Client: The target is a lipoyl-binding domain-containing protein from Vagococcus acidifermentans: MNDMKQQVTYPQLSQKSDKGMLVAWHKEVGQPVTAGEVLYEVETEKAVHQIESLYSGILAEVLKEEGEELTNGDILALIEEVVS

The starting nanobody, numbered sequentially along its chain, is: QVQLVESGGGSVQAGGSLRLSCAASGYTSRIRVYGWFRQAPGKEREGVAALRTYFGTTYYADSVKGRFTVSLDNAKNTVYLQMNSLKPEDTALYYCAASFKVTNEFLDESSYAYWGQGTQVTVSA

Folding the sequences together gives this model.
Amino acid sequence: MNDMKQQVTYPQLSQKSDKGMLVAWHKEVGQPVTAGEVLYEVETEKAVHQIESLYSGILAEVLKEEGEELTNGDILALIEEVVS
Amino acid sequence: QVQLVESGGGSVQAGGSLRLSCAASGYTSRIRVYGWFRQAPGKEREGVAALRTYFGTTYYADSVKGRFTVSLDNAKNTVYLQMNSLKPEDTALYYCAASFKVTNEFLDESSYAYWGQGTQVTVSA
């Protein structure tokens, strides 16, 4: 059974988004994530946003750390979808 | 482990100006927001101004908007509150506050983990 890796990107969908700063991860590598759970927080010029995961699975890898700048198209993390 | 030391308070006549300083030390690169608060005798402490360090965005209480300006000197790790057109009702003990976490409730004192001891501002009629 092969896991499928999904890319968590900034901005999450095609919404217009300016530069952001990663405030916090709400999950650690190796932890399960359910679609709709808050996965991370990002600060933009206007506000702080809690971003929900689009995917369910295991947080396999984190590619951006808290305090790092996020720009359009950045990949923040990988989620391995698994059969539950 | 963050220390905040306010200075610049004093007495001034109504219509005058003062600039408060807040020198930060200890893990200052982790500070994401600074706030200025004030407490007049017999009143609750209230948020006056805030500055988010990454974007430089500033916020003000309606009672001070247009008269007060918050700014940050990153090289000195010092936050300023320029207070112009001072009124007797601005008389209060002014506190500097800081947090490693930014929120949308930046004039709420519960959003801040570190506090200075305060500096007195007295505005006479």

Consultant: All structures and binding outcomes here are computed predictions, not measurements.

Client: In the binder's CDR2, Y54 lies against target M21 and E69 and hydrogen-bonds to E69, while F55 covers target K19, E43, T44 and E45. True or false: Y54W+F55W would boost affinity.

Consultant: False; predicted affinity falls sharply, and no reliable binding pose emerges. Adjacent tryptophans may be too bulky, though either swap could be responsible. The starting design remains the reference, the best so far.

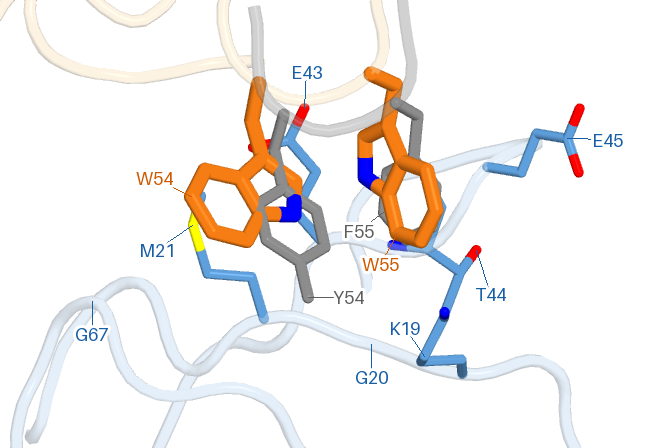
Y54W+F55W near target K19, M21 and E43 to E45, with old side chains gray, new ones orange and target residues blue. Here and below, any dashes link polar atoms that lie close in one sampled model; the description keeps to bonds found in a majority of the models.

Client: In CDR3, binder V102 touches target E43 and V48, while A113 makes no lasting contact. What does V102P+A113E do to binding?

Consultant: It enhances predicted binding, and both swaps enter the reference. P102 keeps the valine's contacts and also reaches target V23, while E113 stays off the interface. Proline may fit this largely nonpolar patch better and stiffen the loop, but this variant cannot separate the swaps.

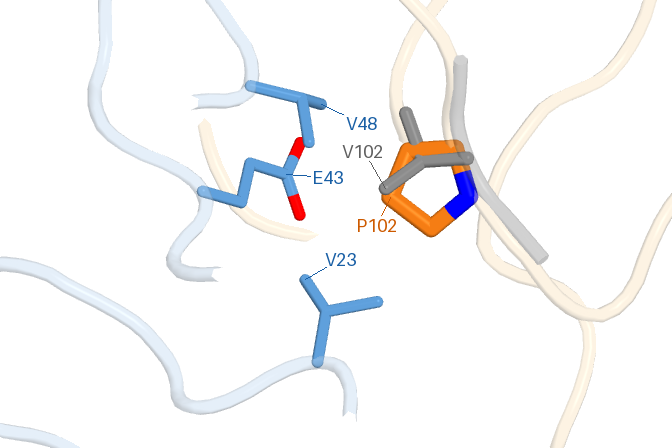
V102P with target V23, E43 and V48.

Client: Binder F106, also in CDR3, has no consistent target contact. Does F106V make a better or a worse binder?

Consultant: A better one, by prediction, so it carries forward. V106 has no lasting contact either. Elsewhere, binder R52 gains contact with target A47 but loses its hydrogen bond to the E45 backbone, and binder Y54 leaves target K19. The benefit may come indirectly through loop shape; the contacts don't explain it.

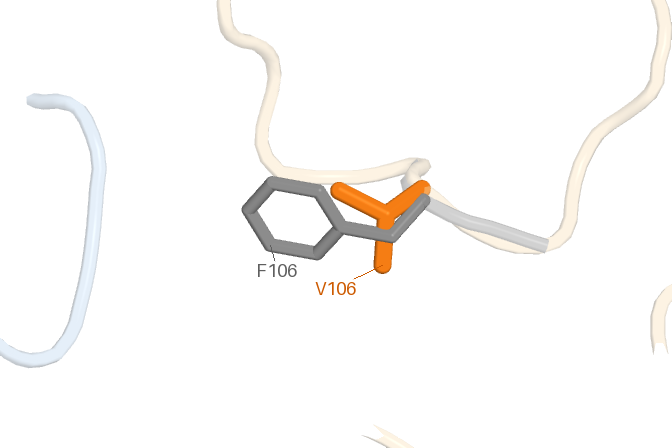
F106V, with no target residue close enough to draw.

Client: Binder Y54 touches target M21 and bonds to E69. In CDR3, N104 rests on target V48 and hydrogen-bonds to its backbone. Does Y54R+N104G show enhanced affinity over the reference?

Consultant: No, predicted affinity is greatly diminished, with no dependable pose. Arginine might seem suited to the acidic E69, but the variant gives up both an aromatic ring and the asparagine side chain, and either loss could matter.

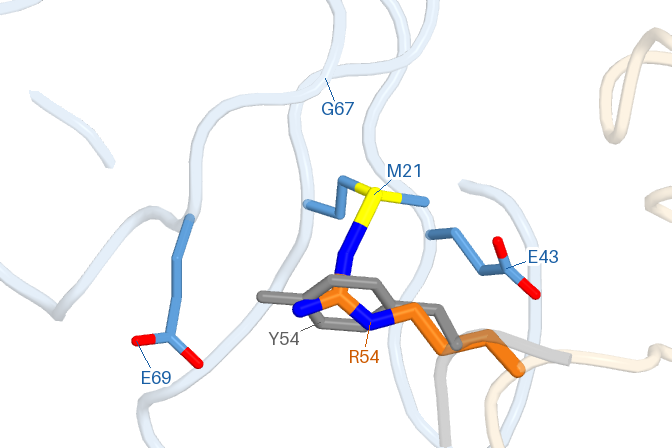
Y54R with target M21, E43, G67 and E69.

Client: Binder T103 only grazes target V48. Would T103R be a stronger or a weaker candidate?

Consultant: Much weaker, the predictions suggest. R103 still just brushes V48, while binder K101 loses its salt bridge to target E41 and binder R52 leaves target A47. A long, positive side chain so near K101 may disturb the loop.

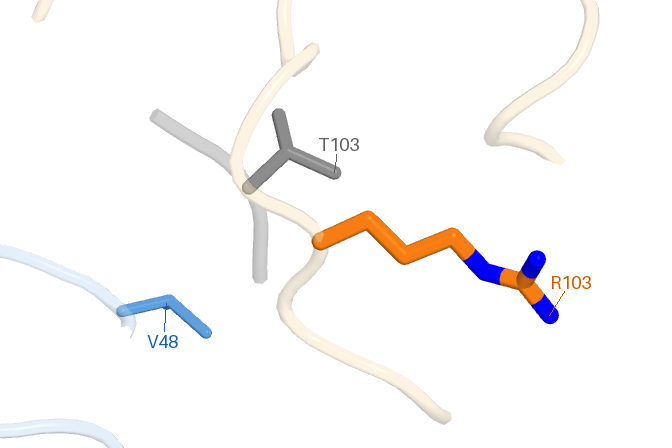
T103R with target V48.

Client: True or false: N104S alone, replacing the binder asparagine that holds target V48 and its backbone, would raise affinity.

Consultant: False; computed affinity drops steeply. S104 hydrogen-bonds to target E41 instead, and the binder shifts. Its P102 reaches target G67, but its T57 and Y59 lose their bonds to the backbone of target E45 and K46. Serine is probably too short to preserve the V48 anchor.

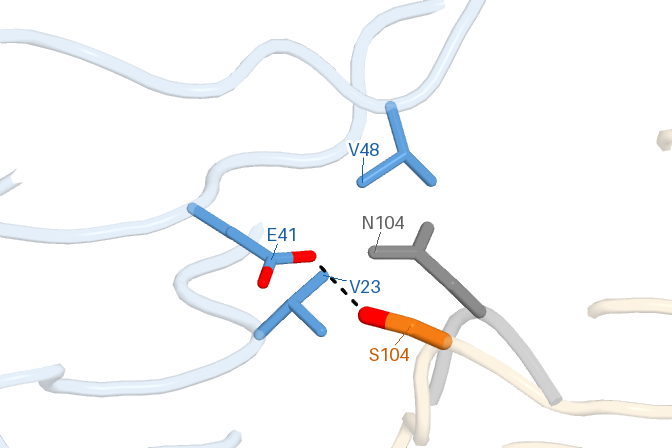
N104S with target V23, E41 and V48, the old binder laid onto the new pose.

Client: Binder F55 now spans target K19, G20, E43, T44 and E45. Explain what F55Q does to binding.

Consultant: It severely impairs predicted binding. Q55 retains only E45, and although binder Y54 picks up target G20 and E43, that does not compensate. A flat ring can lie across backbone and the carbon stems of charged side chains, which a flexible amide probably does poorly.

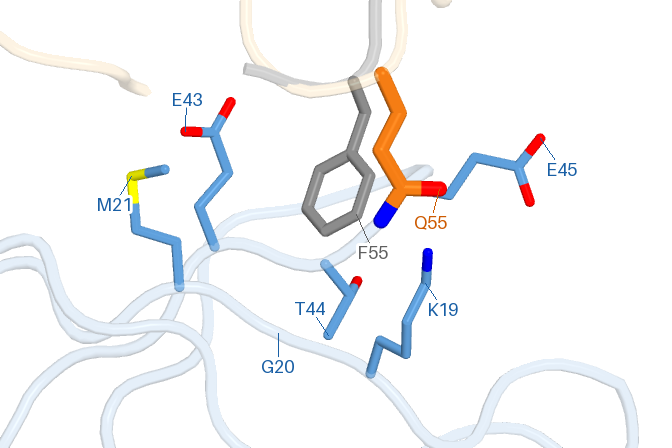
F55Q with target K19 to M21 and E43 to E45.

Client: In CDR3, binder K101 leans on target V23 and forms a salt bridge with E41. Is K101L a better or a worse binder?

Consultant: Worse, as modelled. Leucine cannot form the salt bridge and hardly reaches V23. Lysine seems to suit both neighbours, offering a carbon chain to the valine and a positive tip to the glutamate.

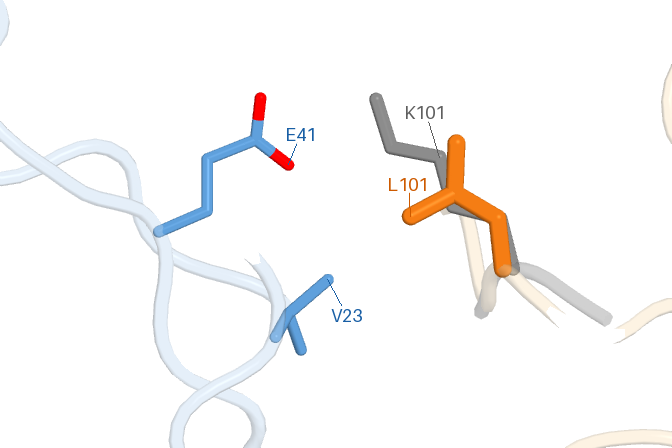
K101L with target V23 and E41.

Client: Does Y54V, removing the binder tyrosine that meets target M21 and E69, give higher affinity than the reference?

Consultant: No, predicted affinity is lower. V54 touches target M21 and E43 but cannot hydrogen-bond to E69. The salt bridge from binder K101 to target E41 also goes, as does binder R52's contact with target A47. Nonpolar contact alone seems an incomplete substitute for tyrosine's reach and hydroxyl.

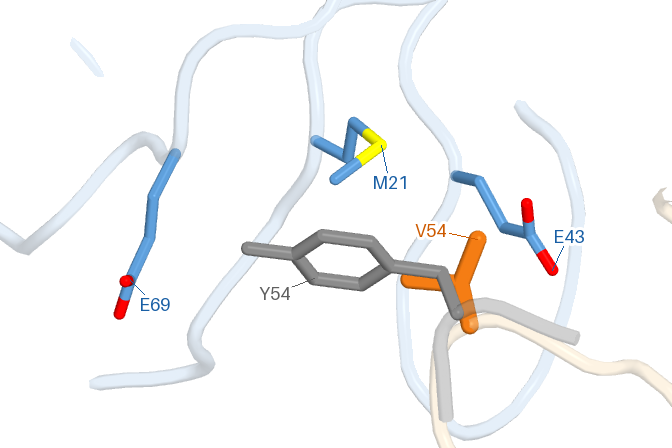
Y54V with target M21, E43 and E69.

Client: In CDR2, binder Y59 hydrogen-bonds to the backbone of target K46. Would Y59N be a stronger or a weaker candidate?

Consultant: Stronger, according to the prediction, and it becomes the reference. N59 makes no persistent contact, and binder R52 lets go of target A47. The tyrosine's bond is apparently dispensable, but these losses don't account for the gain.

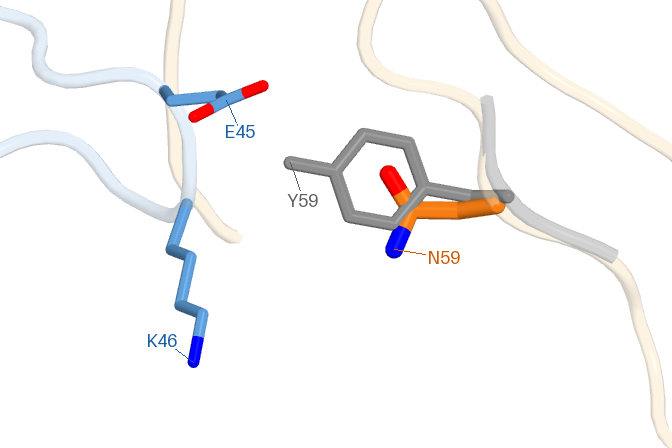
Y59N with target E45 and K46.

Client: Binder F55 covers target K19, G20 and E43 to E45, and P102 sits against target V23, E43 and V48. True or false: F55T+P102F would boost affinity.

Consultant: False; predicted affinity falls a long way, and no trustworthy pose is found. Losing the ring at 55 could be enough, given F55Q. Phenylalanine may also crowd position 102, but that is not tested separately.

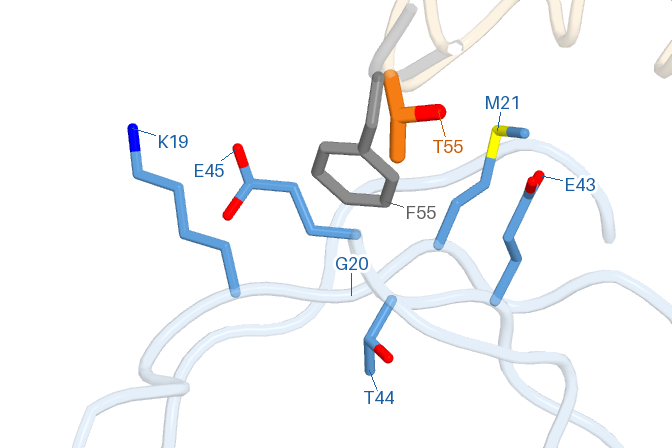
F55T with target K19 to M21 and E43 to E45.

Client: Binder Y54 engages target M21 and E69, and N104 holds target V48. What does Y54A+N104I do to binding?

Consultant: It badly impairs modelled binding, leaving no credible pose. Alanine lacks the ring and hydroxyl, and isoleucine, though a plausible partner for valine, has no side-chain group to bond with the backbone. Both may contribute.

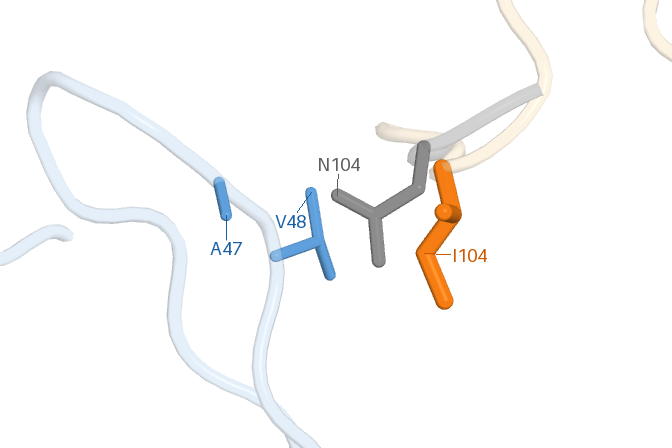
N104I with target A47 and V48, the variant laid onto the earlier design's pose.

Client: With Y59N in place, binder N104 still touches target V48 and bonds to its backbone. Does N104S make this reference a better or a worse binder?

Consultant: Far worse, by prediction. Serine again turns to target E41 and the pose moves. Binder T57 trades the target's E45 backbone for E43, binder R52 loses the target's K46 backbone, and binder K101 leaves target V23. The repeat suggests that N104 helps position the whole interface.

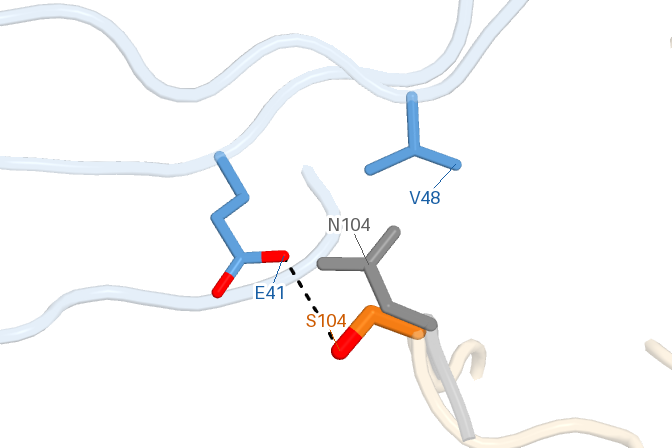
N104S with target E41 and V48, the old binder laid onto the new pose.

Client: In CDR2, binder R52 lies against target E43, forms a salt bridge with it and hydrogen-bonds to the K46 backbone. Does R52T show enhanced affinity?

Consultant: No, computed affinity is drastically diminished, and the complex has no convincing pose. Threonine is short and neutral, so it presumably can neither pair with the glutamate's charge nor reach that backbone.

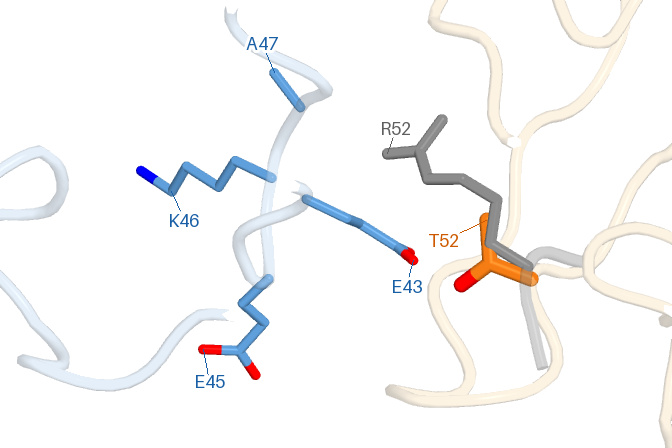
R52T with target E43, E45, K46 and A47, the variant laid onto the earlier design's pose.

Client: Would Y54D+N104L, replacing the binder's partners for target M21, E69 and V48, be a stronger or a weaker candidate?

Consultant: Much weaker in the predictions, with no reliable placement on the target. Aspartate would bring negative charge near target E43 and E69, while leucine resembles asparagine in size but lacks its amide. Their separate effects are unknown.

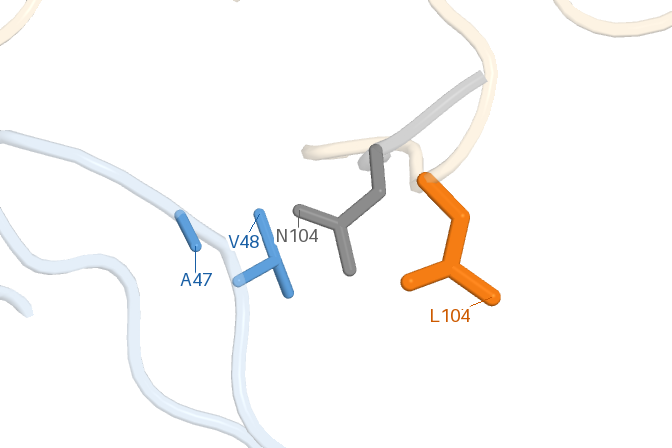
N104L with target A47 and V48, the variant laid onto the earlier design's pose.

Client: True or false: Y54S+N104P, at those same binder positions facing target M21, E69 and V48, would improve affinity.

Consultant: False; predicted affinity plunges and no dependable pose appears. Serine keeps a hydroxyl but probably cannot carry it as far as E69. Proline has no hydrogen-bond donor and may bend the loop, so either swap could be at fault.

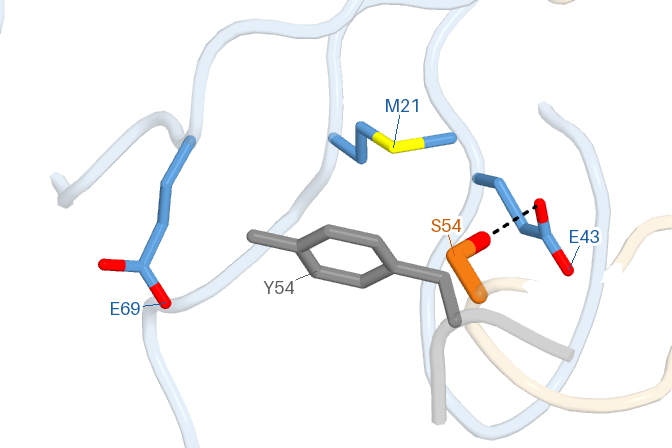
Y54S with target M21, E43 and E69.

Client: Explain what F55Y does, adding a hydroxyl to the binder ring that lies over target K19, G20 and E43 to E45.

Consultant: It impairs predicted binding. Y55 keeps most of the packing and hydrogen-bonds to the backbone of target K19 and G20. However, binder Y54 loses its bond to target E69, and binder R52 no longer packs against target E43. Accommodating the hydroxyl may displace these neighbours at a cost the new bonds don't repay.

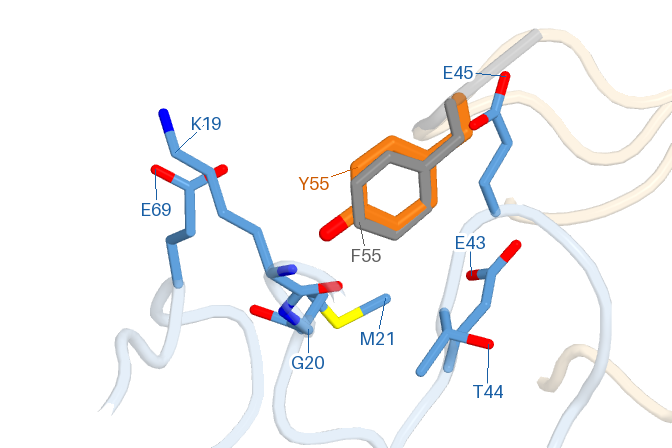
F55Y with target K19 to M21, E43 to E45 and E69.

Client: Binder P102 contacts target V23, E43 and V48. Does P102V, restoring the original residue, make a better or a worse binder?

Consultant: A worse one, as predicted. Valine keeps E43 and V48 but misses V23. This isolates a benefit from proline, plausibly through that contact or a stiffer loop, while the value of A113E stays unknown.

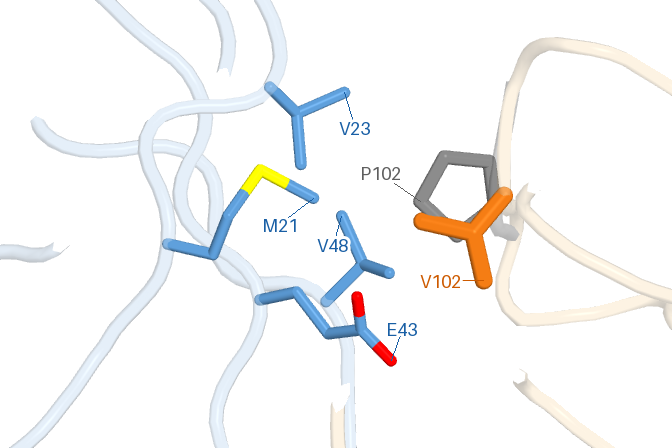
P102V with target M21, V23, E43 and V48.

Client: Which design is best overall?

Consultant: The one carrying Y59N+V102P+F106V+A113E. Its predicted binding is far better than the starting design's, though the modelled interface is only moderately certain. Its sequence is: QVQLVESGGGSVQAGGSLRLSCAASGYTSRIRVYGWFRQAPGKEREGVAALRTYFGTTNYADSVKGRFTVSLDNAKNTVYLQMNSLKPEDTALYYCAASFKPTNEVLDESSYEYWGQGTQVTVSA

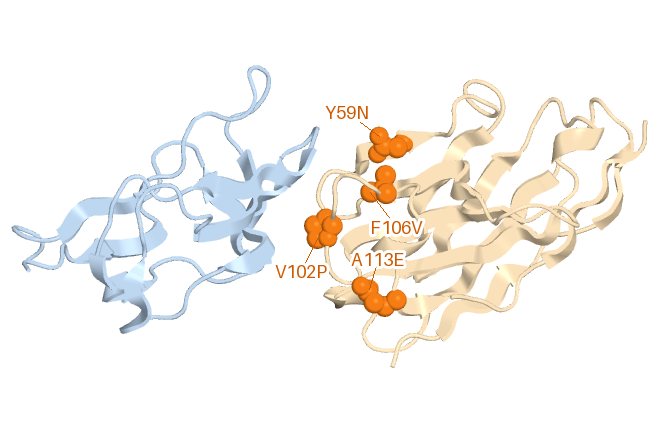
The final complex, with the target pale blue, the binder pale orange and side chains that differ from the start as orange spheres.

Client: What does this target want from a binder?

Consultant: The predictions favor positive side chains facing its glutamates, with rings and backbone hydrogen bonds around them. In CDR2, that means R52 for target E43 and the K46 backbone, Y54 for target M21 and E69, and an unmodified phenyl ring at 55 across target K19, G20 and E43 to E45. Binder T57 also bonds to the target's E45 backbone, though it is never varied.

In CDR3, they favor K101 for target V23 and E41, a compact P102 against target V23, E43 and V48, and N104's amide at the target's V48 backbone. Smaller residues at binder positions 59 and 106 also help, without lasting contacts of their own.

They disfavor removing the charge at 52 or 101, losing the ring at 54 or 55, shortening 104 to serine, and putting arginine at 103. New hydrogen bonds, as from Y55 or S104, bring no predicted gain when established contacts are lost along the way.